The site on COP9 signalosome subunit 2 posed a problem of mixed chemistry. Its helices presented aromatic and aliphatic side chains beside charged ones, so a binder had to cover greasy surface without leaving polar groups buried and unpaired.

Target sequence: MYTEQKNNKALKKLYEQAQQAIQSKSAIPHPLILGVIRECGGKMHLREGQFDRAHTDFFEAFKNYDESGSPRRITCLKYLVLANMLIRMNKKLLR

Starting nanobody (VHH): DVQLVESGGGLVQPGGSLRLSCAASESIASIDVLAWYRQGPGEQRELVAVINNEEIGYYADSVKGRFTISRDNAKNMVYLLMSNLRPEDTAVYYCNRRSKGPWGQGTQVTVSS

A model of the two together, with the target as the first chain:
């Protein structure tokens, strides 16, 4: 629990730093590194109930793994399935 | 190497629809990921939509809600149904298993008023 909270804070910082670097076009990380950051960010957003953000993160992770030739792109498809299901469930509840 | 041939592009007005087709030279039943990419004038090729072996589609935010990817393993076909087309959707569209190629000729989609 304590370690999990520290890991989430560190992950959030890394995620924000990567997004800032991309936005400013400075020191953009290698696609494989971006893939890992976005995959982990997607998991974080899932835990926080931010399903649309998680879906975007997992799609960007897939994109980066695809560009780097990493087999982890398949793993991202599993997370995309989950995020899509949660988005659809959430939309049905709002109707 | 599976050969993938794109077709179905054309000139269409904004708000219109097109269905793109991708014919495979051999069985796609064992291919776990198939995707559509596009490249607009002076732009980098970008991933548009992905379909897995369970026939579930995923989309870039720019096309979500307007595009539908599908696959027909019996016919060795992948499709992209595009609706509510916008000028910014103008591009050469490609289907592939991954972004590293090789690439087919693609099919041109032009959306103009």
């Amino acid at each position: 629990m304590y370690t999990e909270q520290k890991n989430n804070k560190a992950l959030k910082k890394l995620y924000e730093q990567a997004q800032q670097a991309i936005q400013s076009k400075s020191a953009i990380p290698h696609p494989l590194i971006l893939g890992v950051i976005r995959e982990c960010g997607g998991k974080m957003h899932l835990r926080e109930g931010q399903f649309d953000r998680a879906h975007t993160d997992f799609f960007e992770a897939f994109k980066n793994y695809d560009e780097s030739g990493s087999p982890r792109r398949i793993t991202c498809l599993k997370y995309l399935v989950l995020a899509n299901m949660l988005i659809r469930m959430n939309k049905k509840l709002l109707r | 190497d599976v050969q993938l041939v794109e077709s179905g592009g054309g000139l269409v007005q904004p708000g219109g629809s097109l269905r793109l087709s991708c014919a495979a030279s051999e069985s796609i039943a064992s291919i776990d990921v198939l995707a559509w990419y596009r490249q607009g004038p002076g732009e980098q090729r970008e991933l548009v939509a992905v379909i897995n072996n369970e026939e579930i589609g995923y989309y870039a935010d720019s096309v979500k809600g307007r595009f539908t990817i599908s696959r027909d393993n019996a016919k060795n076909m992948v499709y992209l149904l595009m609706s509510n087309l916008r000028p910014e959707d103008t591009a050469v569209y490609y289907c592939n298993r991954r972004s590293k190629g090789p690439w087919g000729q693609g099919t041109q989609v032009t959306v103009s008023s």

Residues are numbered sequentially along each chain, not by an antibody scheme. All structures and all shifts in binding were computed, and none was checked by experiment.

In the starting model, binder V33, L47 and V50 lay against target F62, while Y58 covered target F59, L80 and V81. Framework Y37 and CDR3 S99 hydrogen-bonded to target D66, and the backbone of R97 to target R73. Each candidate was made from the best design so far, called the reference, and compared with it.

The first candidate, Y59F in CDR2, gave a large predicted loss. The tyrosine had only grazed target F59, yet without its hydroxyl the nanobody could not be placed reliably. So faint a contact did not explain the result.

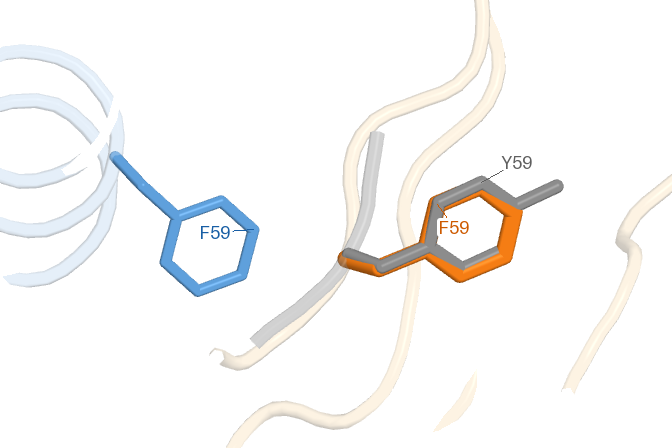
Y59F near target F59, overlaid on the reference pose, with the old side chain gray, the new one orange and target residues blue. The close-ups each come from a single predicted structure, whose polar contacts are dashed; some don't hold up in repeat predictions, and the text doesn't count them.

With V33M, N52Q and S99Y, computed binding went down sharply. V33 in CDR1 had rested on target F62 and R73, N52 had brushed L77 and V81, and S99 had bonded to D66. All three replacements were larger and may have crowded the interface, but no dependable pose emerged to show how.

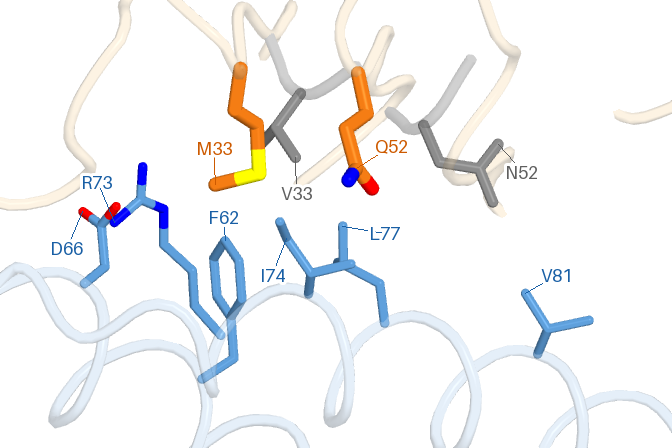
V33M and N52Q among target F62, D66, R73, I74, L77 and V81.

N52S in CDR2 outperformed the reference in silico. Where asparagine had only skimmed target L77 and V81, serine packed against L77. The shorter side chain probably fitted this nonpolar spot better than an amide, and it was carried forward.

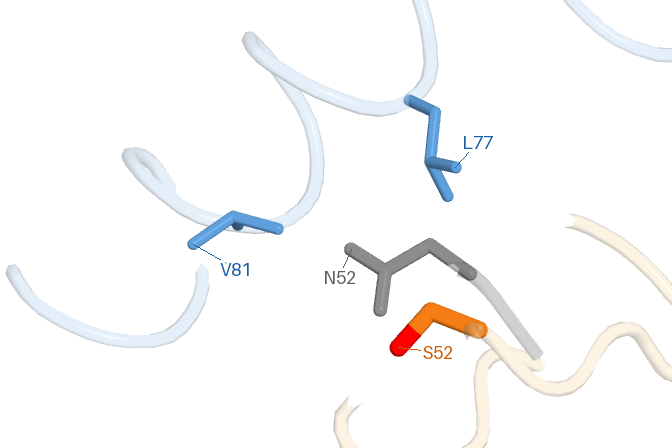
N52S beside target L77 and V81.

The combination of V50D, Y58F and Y59M scored far below the reference and had no convincing pose. V50 had sat on target F62, Y58 had spanned H55, F59, L77, L80 and V81, and Y59 had been peripheral. A carboxylate against a phenyl ring was a plausible liability, though its effect was not isolated.

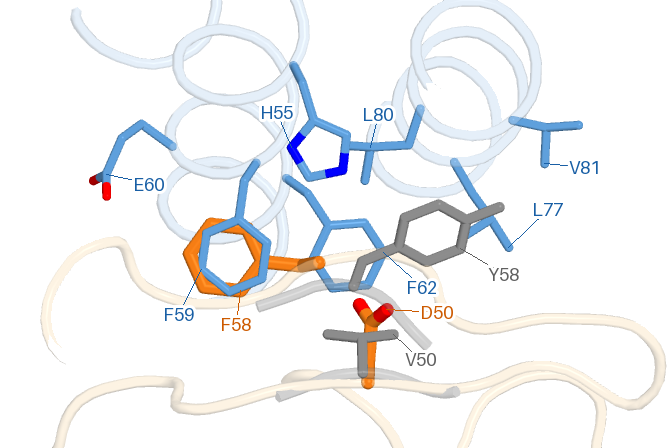
Y58F and V50D overlaid on the reference pose, near target H55, F59, F62, L77, L80 and V81.

For I56L in CDR2, the predicted effect was strongly negative. The isoleucine had made only a glancing contact with target N84, and the leucine variant found no settled pose. Moving the side-chain branch may have disturbed the loop, but the contacts offered no explanation.

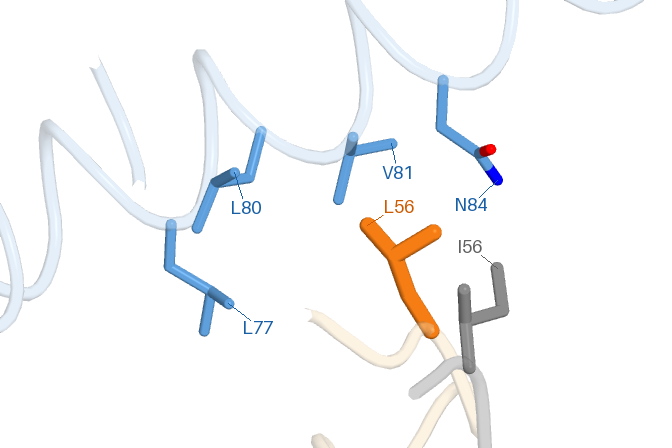
I56L overlaid on the reference pose, near target L77, L80, V81 and N84.

Y58D underperformed in silico. It replaced a ring lying across target H55, F59, L77, L80 and V81 with a short, charged group, and the pose became uncertain. That largely hydrophobic patch probably could not repay the cost of stripping water from an aspartate.

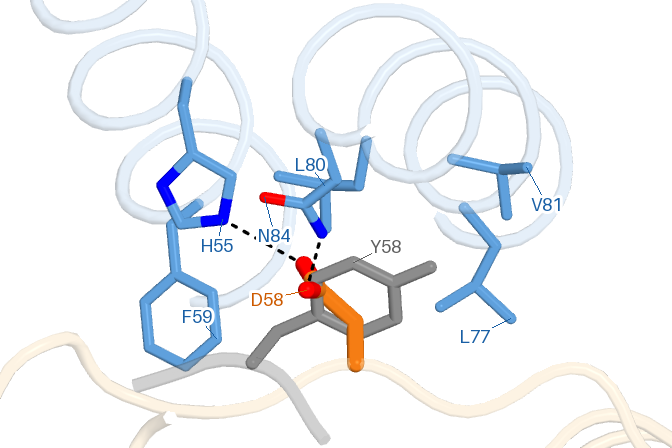
Y58D facing target H55, F59, L77, L80, V81 and N84.

Pairing I56L with R97N in CDR3 brought a large predicted loss, with no trustworthy pose. R97 had bonded to target R73 through its backbone, which asparagine could in principle also do. Since I56L had already cost heavily alone, little could be concluded about position 97.

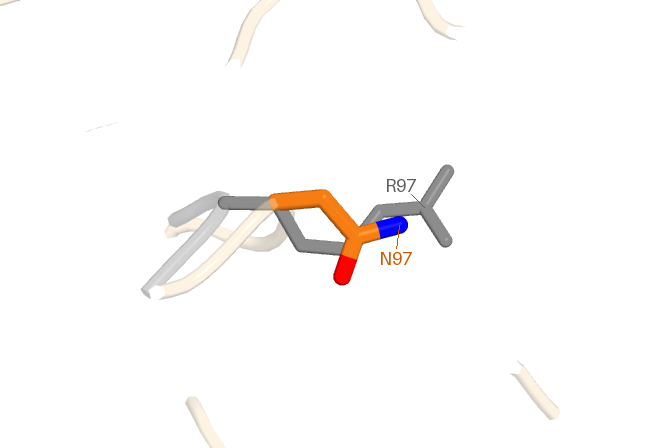
R97N, with no target residue close enough to be drawn.

Computed binding fell steeply with V50D and S99R. Aspartate again replaced the valine on target F62, and a long arginine replaced the serine bonded to D66. A salt bridge to D66 was conceivable, but the complex could not be modelled with confidence, and either mutation could have been responsible.

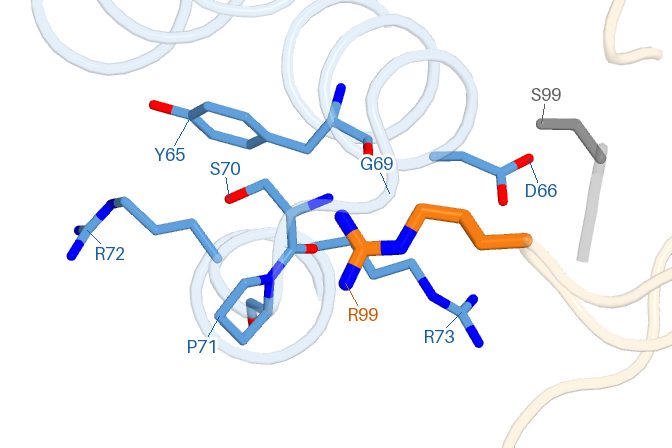
S99R overlaid on the reference pose, near target Y65, D66, G69 and R73.

V33F scored below the reference. Valine had packed on target F62, whereas the phenylalanine variant had no reliable placement. The ring was presumably too bulky or the wrong shape for the space there.

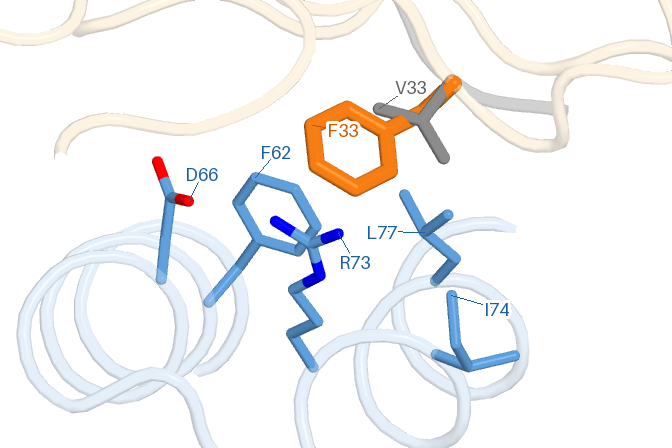
V33F beside target F62, D66, R73, I74 and L77.

Together, V33I and S99A gave a predicted gain. Isoleucine extended the contact from target F62 to R73, I74 and L77, suggesting that one extra carbon on a β-branched side chain filled spare room. Alanine gave up the serine's side-chain hydrogen bond but kept the backbone bond to target D66, and packed on D66 and E67. Binder K64 also regained a hydrogen bond to target H55 seen in the starting model. Both mutations entered the reference, although neither was tested alone.

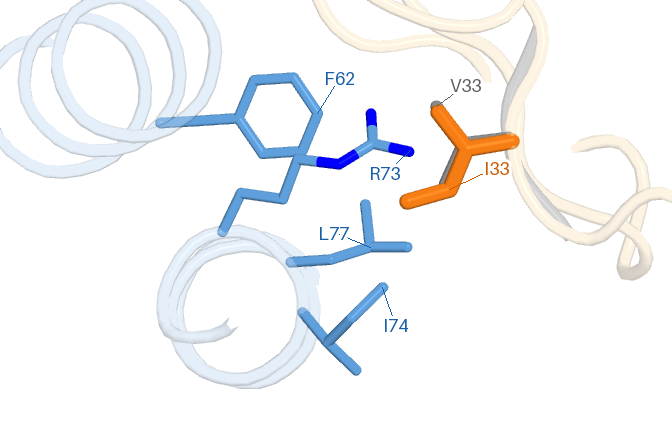
V33I against target F62, R73, I74 and L77.

Y58D with A99V underperformed by a wide margin in silico and yielded no credible pose. The aspartate again removed the ring from the patch around target F59 and L80. Valine added bulk where alanine had fitted against D66 and E67, which may have compounded the damage.

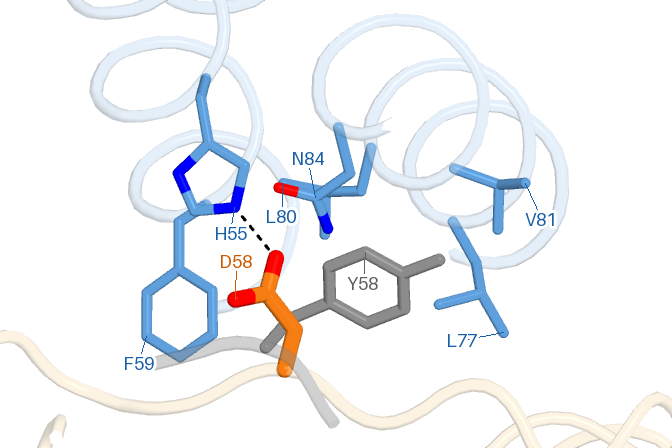
Y58D opposite target H55, F59, L77, L80, V81 and N84.

Computed binding went up with E55G, Y58P and K100N. Proline kept only target F59 and L80 from the tyrosine's broad footprint, and position 55 had no persistent contact before or after. K100 had packed on target G69, while asparagine lightly touched D66 through G69. Elsewhere, binder E54 came to rest on target L77 and K78, as A60 left target F59 and D61 lost its packing and hydrogen bond with T56. Glycine and proline may have reshaped CDR2, but the credit could not be divided. All three mutations were kept.

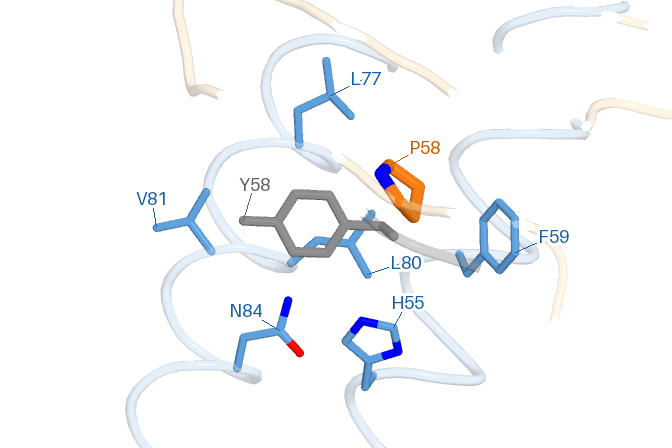
Y58P with target H55, F59, L77, L80, V81 and N84.

I33F, G57L and R97K together scored far below the new reference, without a dependable pose. I33 had packed on target F62, R73 and L77, G57 had just reached L77, and R97 had held its backbone bond to R73. Phenylalanine at 33 had been unfavorable before, and leucine at 57 may have restricted a backbone that needed glycine's freedom.

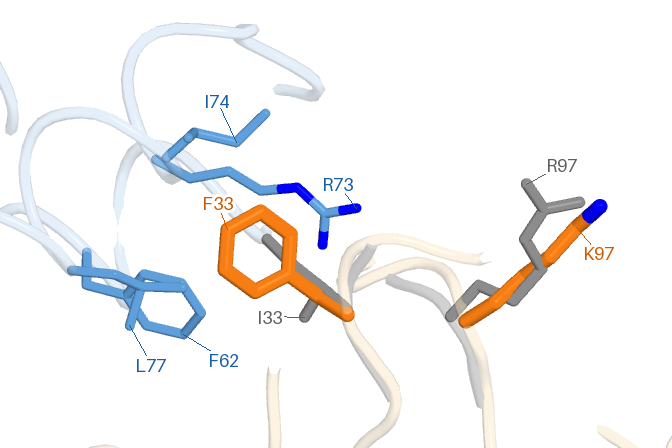
I33F and R97K overlaid on the reference pose, near target F62, R73, I74 and L77.

The predicted effect of S52G was negative. Serine by then only brushed target L77, as did glycine, but binder E54 lost its packing on that leucine. Serine may have steadied the loop, being compact without being as flexible as glycine.

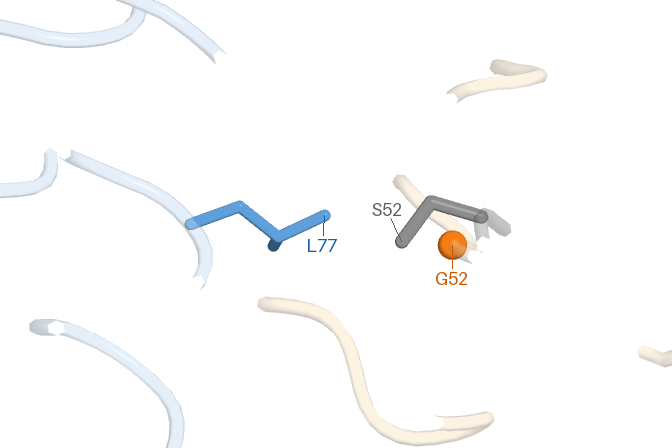
S52G next to target L77.

A large predicted loss followed I33L, Y59W and R98K, and the pose was unresolved. Leucine altered the branching that had fitted target F62, R73 and L77. Y59 had only grazed target F59, and R98 had done likewise at D66 and R73. No single cause could be picked out.

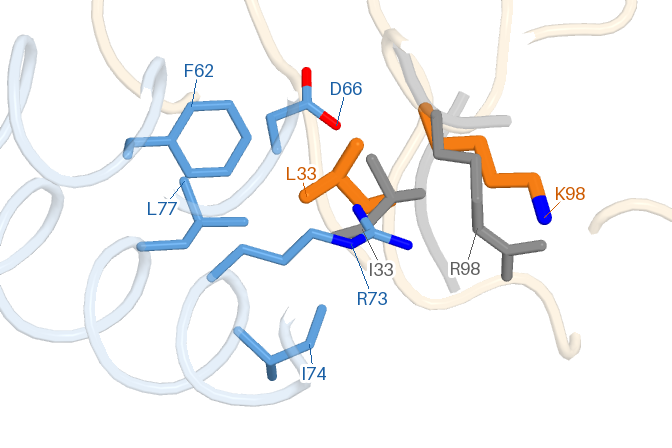
I33L and R98K near target F62, D66, R73, I74 and L77.

With I33W, P58W and R97W, computed binding dropped far below that of the reference. Tryptophans replaced the isoleucine on target F62, the proline on F59 and L80, and the arginine bonded to R73. No pose was convincing, perhaps because three indole rings exceeded the available space.

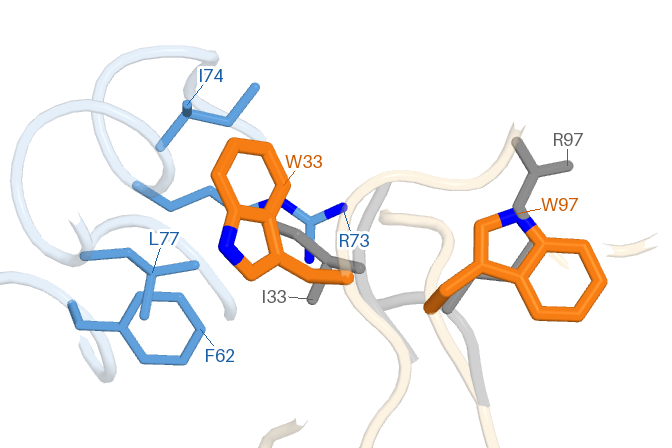
I33W and R97W overlaid on the reference pose, near target F62, R73, I74 and L77.

P58S with R98P underperformed badly in silico and could not be placed with confidence. Serine substituted a polar group for the nonpolar ring on target F59 and L80. Proline at 98, where arginine had lightly touched D66 and R73, may have distorted CDR3 between the backbone bonds made by R97 and A99.

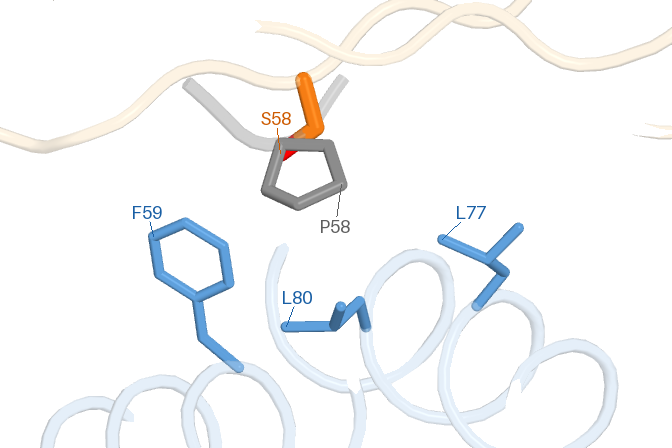
P58S overlaid on the reference pose, near target F59, L77 and L80.

For V50Y and R98F, the predicted effect was heavily negative, again with no reliable pose. V50 had been nestled against target F62 and L77, where a tyrosine may not have fitted. Phenylalanine at 98 also removed a positive charge near target D66.

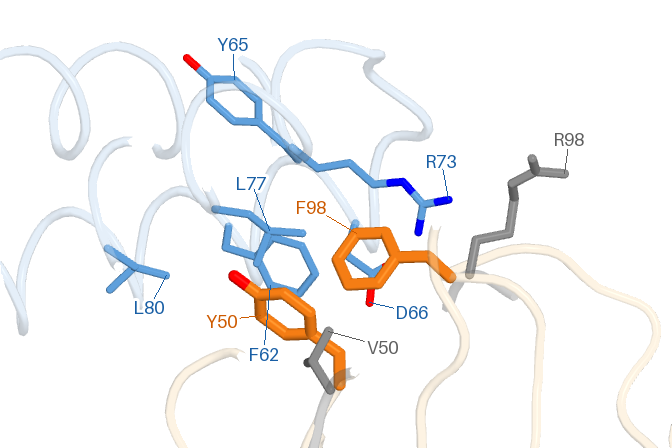
R98F and V50Y overlaid on the reference pose, near target F62, D66, R73 and L77.

Y59W with N100S scored far below the reference. Tryptophan packed on target H55 and N84, where tyrosine had only grazed F59, while serine lost the asparagine's light contacts with D66 through G69. Binder P58 reached target L77, A60 returned to F59 and D61 bonded again to T56, but E54 left L77 and K78. The new contacts evidently did not compensate, possibly because CDR2 had shifted.

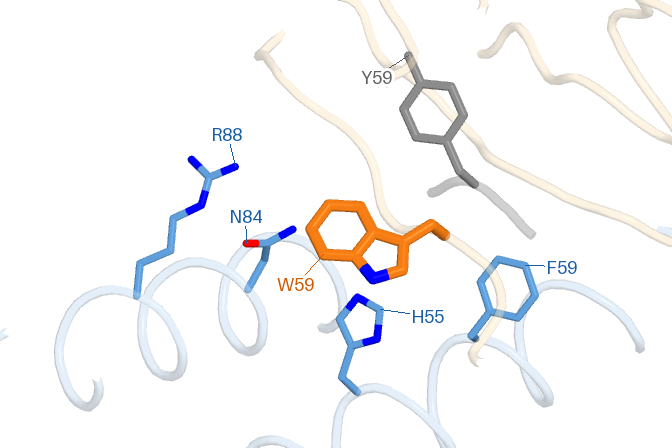
Y59W among target H55, F59, N84 and R88.

The best design overall carried V33I, N52S, E55G, Y58P, S99A and K100N. Its predicted binding was far better than that of the starting nanobody, and its modelled interface was moderately confident.

Final sequence: DVQLVESGGGLVQPGGSLRLSCAASESIASIDILAWYRQGPGEQRELVAVISNEGIGPYADSVKGRFTISRDNAKNMVYLLMSNLRPEDTAVYYCNRRANGPWGQGTQVTVSS

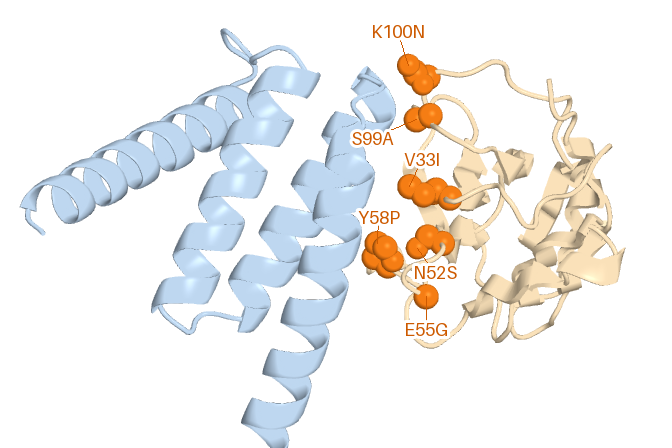
The final complex, with the target pale blue, the binder pale orange and side chains that differ from the start as orange spheres.

The predictions favored compact nonpolar side chains over the target's hydrophobic stripe of F59, F62, L77 and L80. Binder I33, L47, V50 and P58 supplied them, with proline tested only alongside G55 and N100. Serine suited position 52, and E54 lay across target L77 and K78. At the polar edge, the model relied on Y37 bonding to target D66, and on backbone bonds from R97 to target R73 and from a small residue at 99 to D66.

The clearest things to avoid, each unfavorable alone in the predictions, were phenylalanine at binder 33 or 59, glycine at 52, leucine at 56 and aspartate at 58. Charge or bulk at 50, larger residues at 99 and replacements at 97 or 98 appeared only in losing combinations, so the case against them was weaker.